Interviewer: The target is a phage protein from Burkholderiaceae, possibly one domain of it: MLENLKALHEAIERDMRVKLPTIKRIEAYPRLGQKIETPLIAIELNEFEPGHDDGTGDVPLIARMQARVVFDPIDDGAELAVREVAARVAMVVHGNTWELPITPGKVVQVAEDPFRPQLDTYCVWLVEWTHEFGLGIELDDIPDGRAILWGVDPDTGPDSEGQYWDPGAEGGES

The starting minibinder is: DDEDEEIEAELVKQLYSLRAQIEELAAAIEDSGDDGDSAELVRLFFELRREFRRVLYKYRQRKRRRRRHQ

Predicted starting complex, target first:
């Protein structure tokens, strides 16, 4: 059972930084719209699909992970470099569990990235892969009427609150 | 060789300038949502994108030509 999505993102970033040491900017959800320092590998969880039943009672999910490899076409050799690094990222993620209780990464796409306005002037290649896991639901820790535990946010801080409630995104508005 | 370096530096300056404008337009389009005003921003974005690609092609062709003569 995967403890939380933050742990997944941090493990991916850490291992990629070790295995791709010439790429100094590897980060999840980088801010776009500012001058982009290249080369960059931008990591994001793009979507969930339903997983198959693992028999654990957890919500079985298939996460589609994306890494965008970004190079500056003004620099010499950027077009070949972006493709070489994208291939290298695919090699890193393929079969990788990041030492987490998730299925090994399965590469499903390595291709030039679709149009994005804020990346339009860069060379961008997309590596997409999947992991399947049961996401940890803190059901045994859900406060049963002590909204104070929720409202005090002791260990739940803003960044853990979404995992707690996110399966209820359908219950919220948009 | 010095003339080539000056021309290439000017092209790079143009590329960075165009990129900055394109990035500002992208941010403005994102902030404006689906207002009617965004149509003009989108049009300008694609005009600047075309210019960026034209200058980039010119820069790359000069660098390729220089490499073949070395």
């Amino acid at each position: 059972m995967l403890e939380n999505l933050k742990a997944l993102h941090e493990a991916i970033e850490r291992d990629m930084r070790v295995k791709l040491p010439t790429i100094k900017r590897i980060e999840a959800y980088p801010r776009l719209g500012q001058k982009i320092e290249t080369p960059l590998i931008a990591i994001e969880l793009n979507e969930f699909e339903p997983g198959h039943d693992d028999g654990t009672g957890d919500v079985p999910l298939i996460a589609r992970m994306q890494a965008r490899v970004v190079f500056d076409p003004i620099d010499d050799g950027a077009e070949l470099a972006v493709r070489e690094v994208a291939a290298r990222v695919a090699m890193v993620v393929h079969g990788n569990t990041w030492e987490l209780p998730i299925t090994p990464g399965k590469v499903v796409q390595v291709a030039e990235d679709p149009f994005r306005p804020q990346l339009d002037t860069y060379c961008v290649w997309l590596v997409e892969w999947t992991h399947e896991f049961g996401l940890g639901i803190e059901l045994d820790d859900i406060p049963d009427g002590r909204a104070i535990l929720w409202g005090v946010d002791p260990d739940t801080g803003p960044d853990s609150e979404g995992q707690y409630w996110d399966p209820g995104a359908e219950g919220g508005e948009s | 060789d010095d003339e080539d370096e000056e021309i290439e530096a000017e092209l790079v300056k143009q590329l960075y300038s165009l990129r900055a404008q394109i990035e500002e337009l992208a941010a403005a389009i994102e902030d404006s949502g689906d207002d009617g005003d965004s149509a003009e921003l989108v049009r300008l974005f694609f005009e600047l994108r075309r210019e960026f690609r034209r200058v980039l092609y010119k820069y790359r062709q000069r660098k390729r030509r220089r490499r073949r003569h070395q």

Designer: All structures and binding effects here are computed, not measured.

Interviewer: What happens with binder mutations Arg19 to Lys and Tyr59 to Phe?

Designer: Predicted binding is greatly reduced. Originally, Arg19 in helix 1 forms a salt bridge with target Asp72 and hydrogen-bonds to Thr121, while Tyr59 in helix 2 rests against target Ile74. Lysine offers fewer hydrogen-bond donors, but the mutant has no reliable placement, so the cause is uncertain.

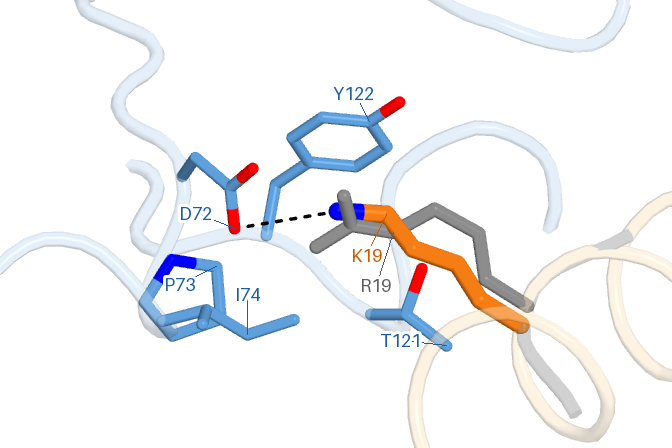
Arg19 to Lys near target Asp72 and Thr121, with old side chains gray, new ones orange and target residues blue. Only one of the repeated predictions is pictured each time, with dashes for its possible hydrogen bonds; the text counts only contacts that most of the models share.

Interviewer: And Phe45 to Trp, Phe46 to His and Arg60 to Ile, in helix 2?

Designer: The predicted effect is negative. Phe45 lies against target Pro117 and Asp120, whereas the bulkier tryptophan only grazes Asp120. Ile60 loses the salt bridge to target Glu79. Neither residue at 46 makes lasting contact.

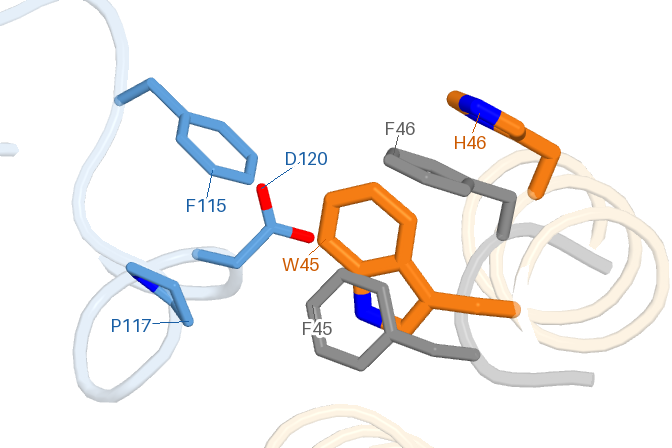
Phe45 to Trp and Phe46 to His, with target Phe115, Pro117 and Asp120.

Interviewer: What about Arg19 to Thr, Arg49 to Tyr and Arg60 to His?

Designer: This mutant is predicted to bind far worse, with no dependable pose. The arginines pair with target Asp72, Asp120 and Glu79, respectively, and largely uncharged replacements probably suit these acidic partners poorly.

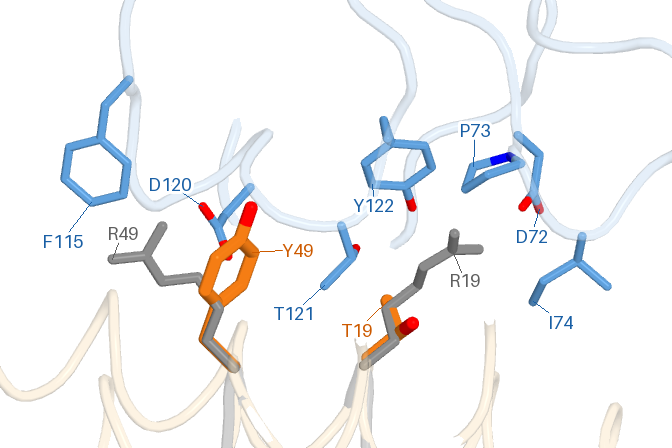
Arg19 to Thr and Arg49 to Tyr, laid onto the earlier pose, near target Asp72 and Asp120.

Interviewer: Ala26 to Tyr in helix 1, with Arg53 to Glu in helix 2?

Designer: Predicted binding is reduced. Ala26 fits against target Pro117 and Gln118; tyrosine keeps only Pro117. Arg53 just brushes target Asp120, and glutamate makes no stable contact. Either added bulk or negative charge could be responsible.

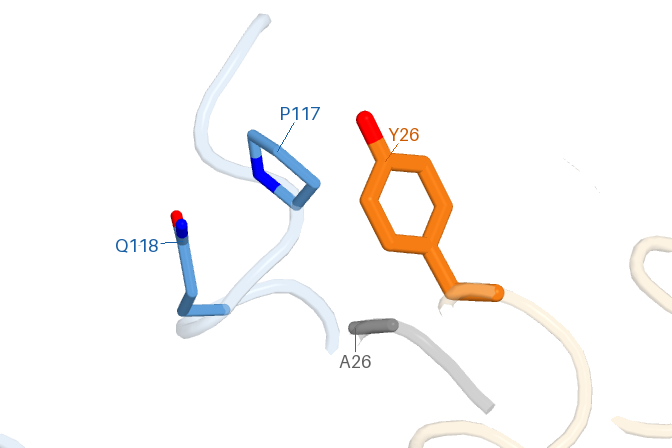
Ala26 to Tyr beside target Pro117 and Gln118.

Interviewer: Leu15 to Val in helix 1, with Arg49 to Tyr?

Designer: The predicted effect is strongly negative, and the complex is left uncertain. The shorter valine may miss Leu15's partner, target Ile74, and tyrosine cannot replace Arg49's salt bridge to target Asp120.

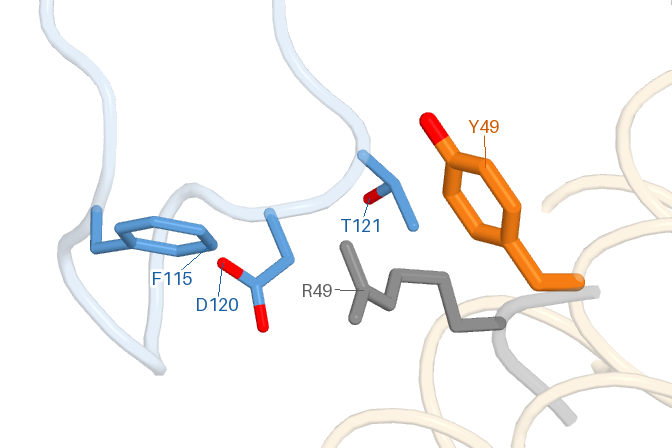
Arg49 to Tyr near target Phe115, Asp120 and Thr121.

Interviewer: How about Leu15 to Asn, Leu56 to Ile and Lys63 to Gly?

Designer: Predicted binding is sharply reduced, without a trustworthy pose. The leucines cover target Ile74 and Pro73, and Lys63 pairs with target Asp76. Polar asparagine suits a greasy patch poorly, while isoleucine and glycine may unsettle helix 2.

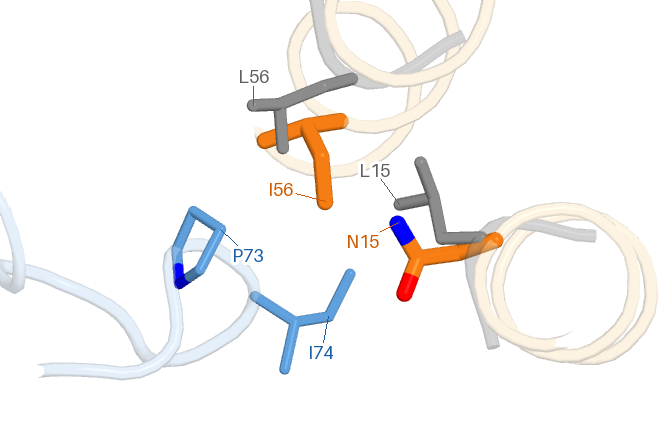
Leu56 to Ile and Leu15 to Asn beside target Pro73 and Ile74.

Interviewer: And Arg49 to Phe with Lys63 to Met?

Designer: It is predicted to bind much worse, again with no clear placement. Both replacements are hydrophobic and cannot form the original salt bridges to target Asp120 and Asp76. The starting design remains the running best.

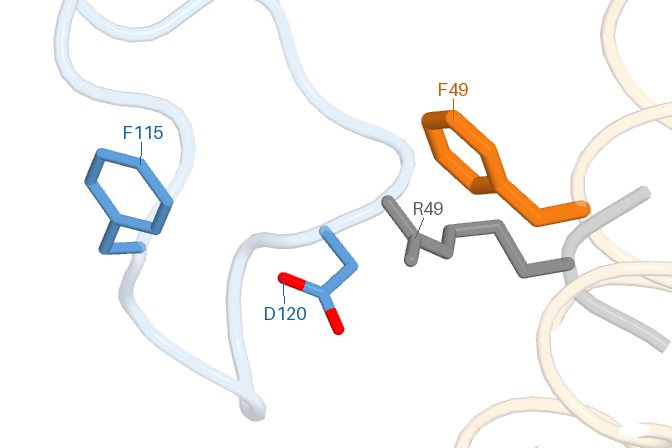
Arg49 to Phe near target Phe115 and Asp120.

Interviewer: What of Glu23 to Phe in helix 1, with Arg60 to Gln?

Designer: Predicted binding is improved, making this the running best, with both mutations carried forward. Glu23 only skims the target, whereas phenylalanine settles against target Gly33, Gln34 and Gln118, plausibly burying more surface. Gln60 trades the salt bridge with target Glu79 for a hydrogen bond to Pro73's backbone. Either could supply the gain.

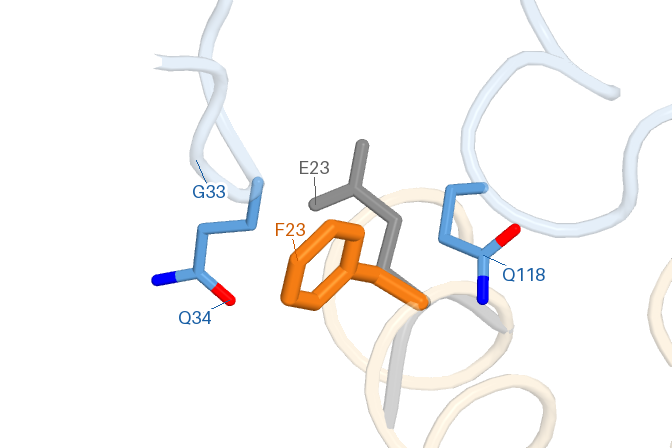
Glu23 to Phe near target Gly33, Gln34 and Gln118, with the old binder laid onto the new pose.

Interviewer: Next, Phe45 to Tyr and Arg53 to Tyr?

Designer: Predicted binding is essentially unchanged, so neither is kept. Tyr45 still touches target Phe115 and gains a hydrogen bond to Asp120, but loses Pro117. Tyr53 makes only glancing contacts. Binder Arg19 and Ala26 lose some packing, so gains and losses may cancel.

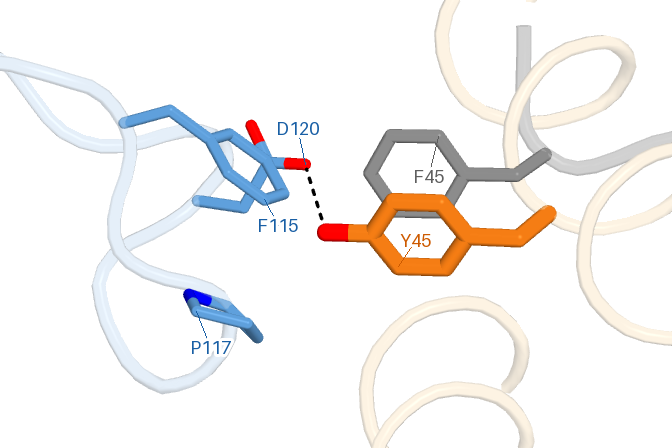
Phe45 to Tyr beside target Phe115, Pro117 and Asp120.

Interviewer: Glu30 to Ser in helix 1, with Phe52 to Ser and Arg67 to Gln in helix 2?

Designer: The predicted effect is heavily negative. Ser30 drops the hydrogen bond to target Gln118, Ser52 hardly reaches Phe52's partner Thr121, and Gln67 gives up a salt bridge to target Asp76. Binder Arg19 and Ile22 also lose packing against Thr121, suggesting that this core loosens despite new contacts elsewhere.

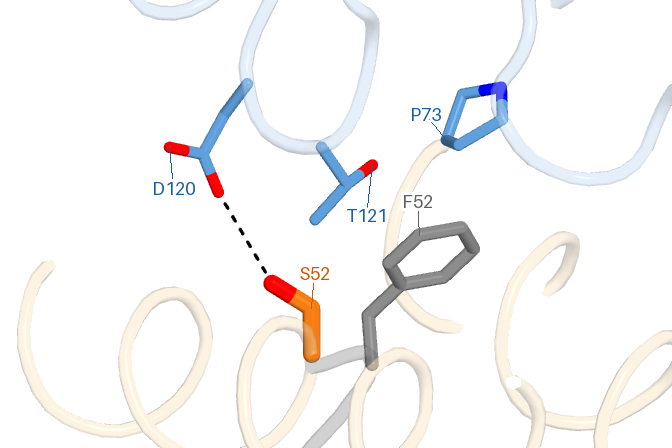
Phe52 to Ser near target Pro73, Asp120 and Thr121.

Interviewer: What about Arg19 to Lys, Ala26 to Glu and Glu30 to Asp?

Designer: This one is predicted to bind far worse. Lys19 keeps the links to target Asp72 and Thr121 but loses Tyr122. Glu26 brings negative charge close to target Asp120, probably causing repulsion, and the shorter Asp30 misses target Gln118. Binder Phe45 also slips off Pro117 and Asp120, so lysine alone cannot be blamed.

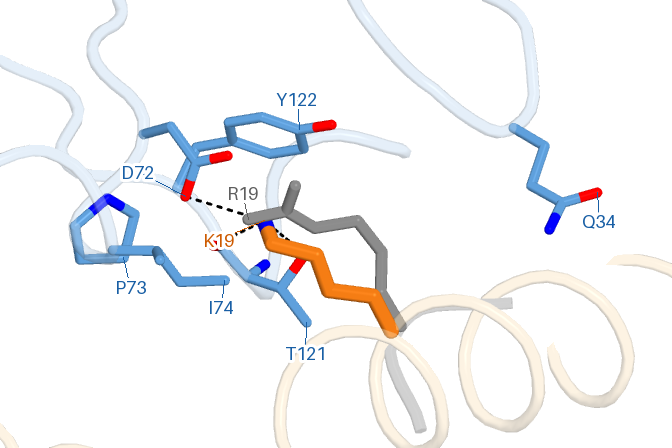
Arg19 to Lys among target Asp72, Ile74, Thr121 and Tyr122.

Interviewer: And Ile22 to Val, Phe23 to Gln and Phe52 to Ile?

Designer: Predicted binding is severely reduced, and no convincing pose emerges. Ile22 and Phe52 both press against target Thr121, while Phe23 covers target Gly33, Gln34 and Gln118. Smaller or more polar replacements probably fill these spaces less well.

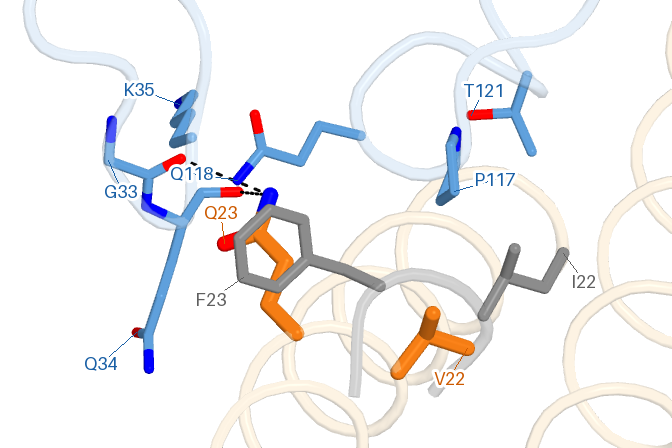
Phe23 to Gln and Ile22 to Val near target Gly33, Gln34, Gln118 and Thr121.

Interviewer: Arg19 to Gln, Phe23 to Ser and Tyr59 to Met?

Designer: The predicted effect is negative. Gln19 hydrogen-bonds to target Lys35, Asp72 and Thr121 but forms no salt bridge. Ser23 bonds to target Gly33's backbone yet loses Gln118, and Met59 scarcely meets target Ile74. New hydrogen bonds apparently cannot offset the lost charge and rings.

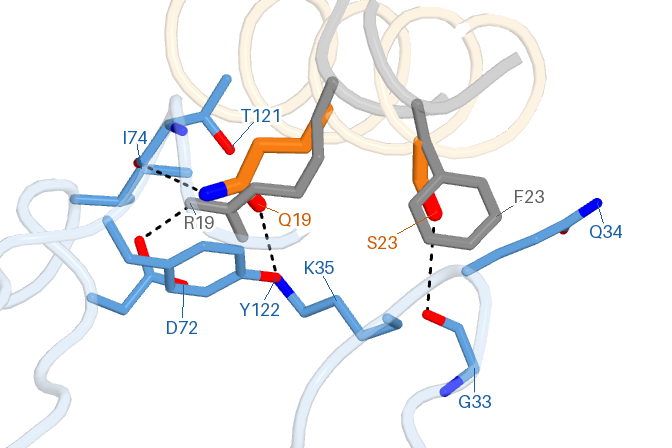
Arg19 to Gln and Phe23 to Ser near target Gly33, Gln34, Asp72 and Thr121.

Interviewer: How about Val12 to Lys and Glu24 to Asp in helix 1, with Tyr59 to Phe?

Designer: It is predicted to bind better, and all three enter the running best. Lys12 lies against target Ile74, which valine only grazes, probably using its long hydrocarbon stem. Asp24 turns a faint contact with target Gln34 into a hydrogen bond. Phe59 keeps the Ile74 contact, suggesting the hydroxyl is dispensable and making Lys19 the likelier problem in the first mutant.

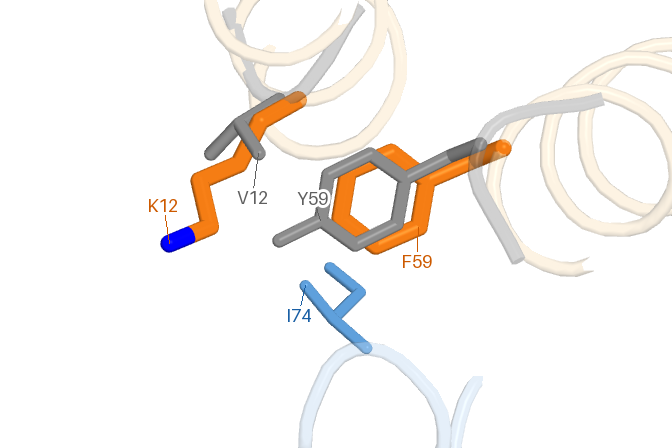
Tyr59 to Phe and Val12 to Lys around target Ile74.

Interviewer: And Ile22 to Met, Phe23 to Leu and Arg53 to Tyr?

Designer: Predicted binding is reduced. Met22 retains target Thr121 and Tyr53 hydrogen-bonds to target Asp120's backbone, but Leu23 loses target Leu32 and Gly33, which the ring reaches. The binder shifts, and its Ala26 leaves target Pro117. The smaller leucine is a plausible, unproven cause.

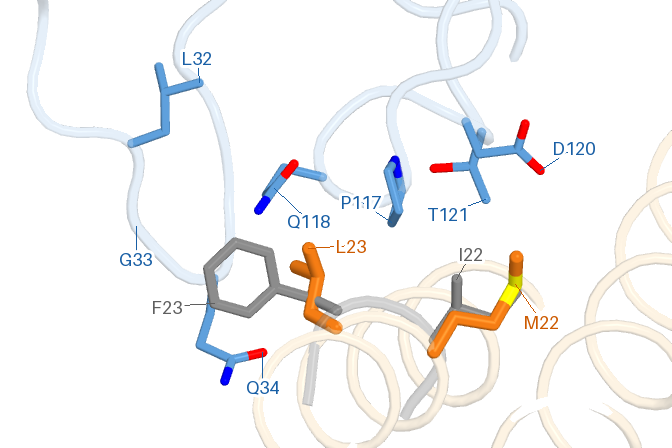
Phe23 to Leu and Ile22 to Met near target Leu32, Gly33, Gln34 and Thr121.

Interviewer: Which design is best overall?

Designer: The one carrying Val12 to Lys, Glu23 to Phe, Glu24 to Asp, Tyr59 to Phe and Arg60 to Gln. It is predicted to bind better than the start, with a confidently modelled interface: DDEDEEIEAELKKQLYSLRAQIFDLAAAIEDSGDDGDSAELVRLFFELRREFRRVLYKFQQRKRRRRRHQ

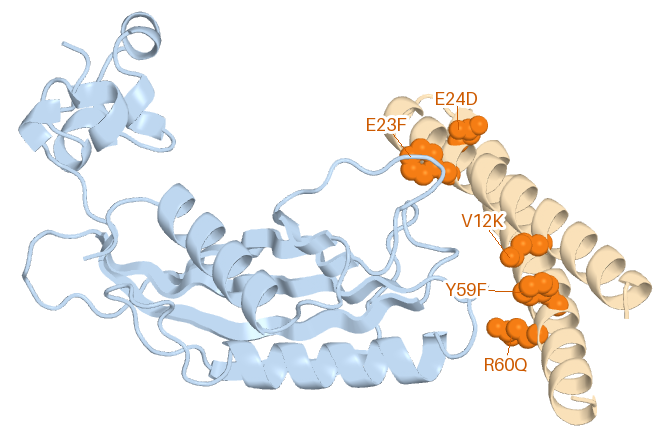
The final complex, with the target pale blue, the binder pale orange and side chains differing from the start as orange spheres.

Interviewer: What does this target want from a binder?

Designer: The predictions favor nonpolar contact with its loops, flanked by positive charges. Binder Leu15, Tyr16, Leu56, Phe59 and Lys12's stem cover target Pro73 and Ile74. Binder Ile22 and Phe52 hold target Thr121, Phe45 and a small Ala26 meet target Pro117, and an aromatic ring at 23 spans target Leu32 to Gln34 and Gln118.

Binder Arg19 pairs with target Asp72, Arg49 with Asp120, and Lys63 and Arg67 with Asp76, while binder Asp24 and Gln60 add hydrogen bonds. Because mutations come in groups, single positions remain uncertain, but the predictions argue against replacing Arg19 or Arg49, shrinking the hydrophobic side chains, or placing negative charge near target Asp120.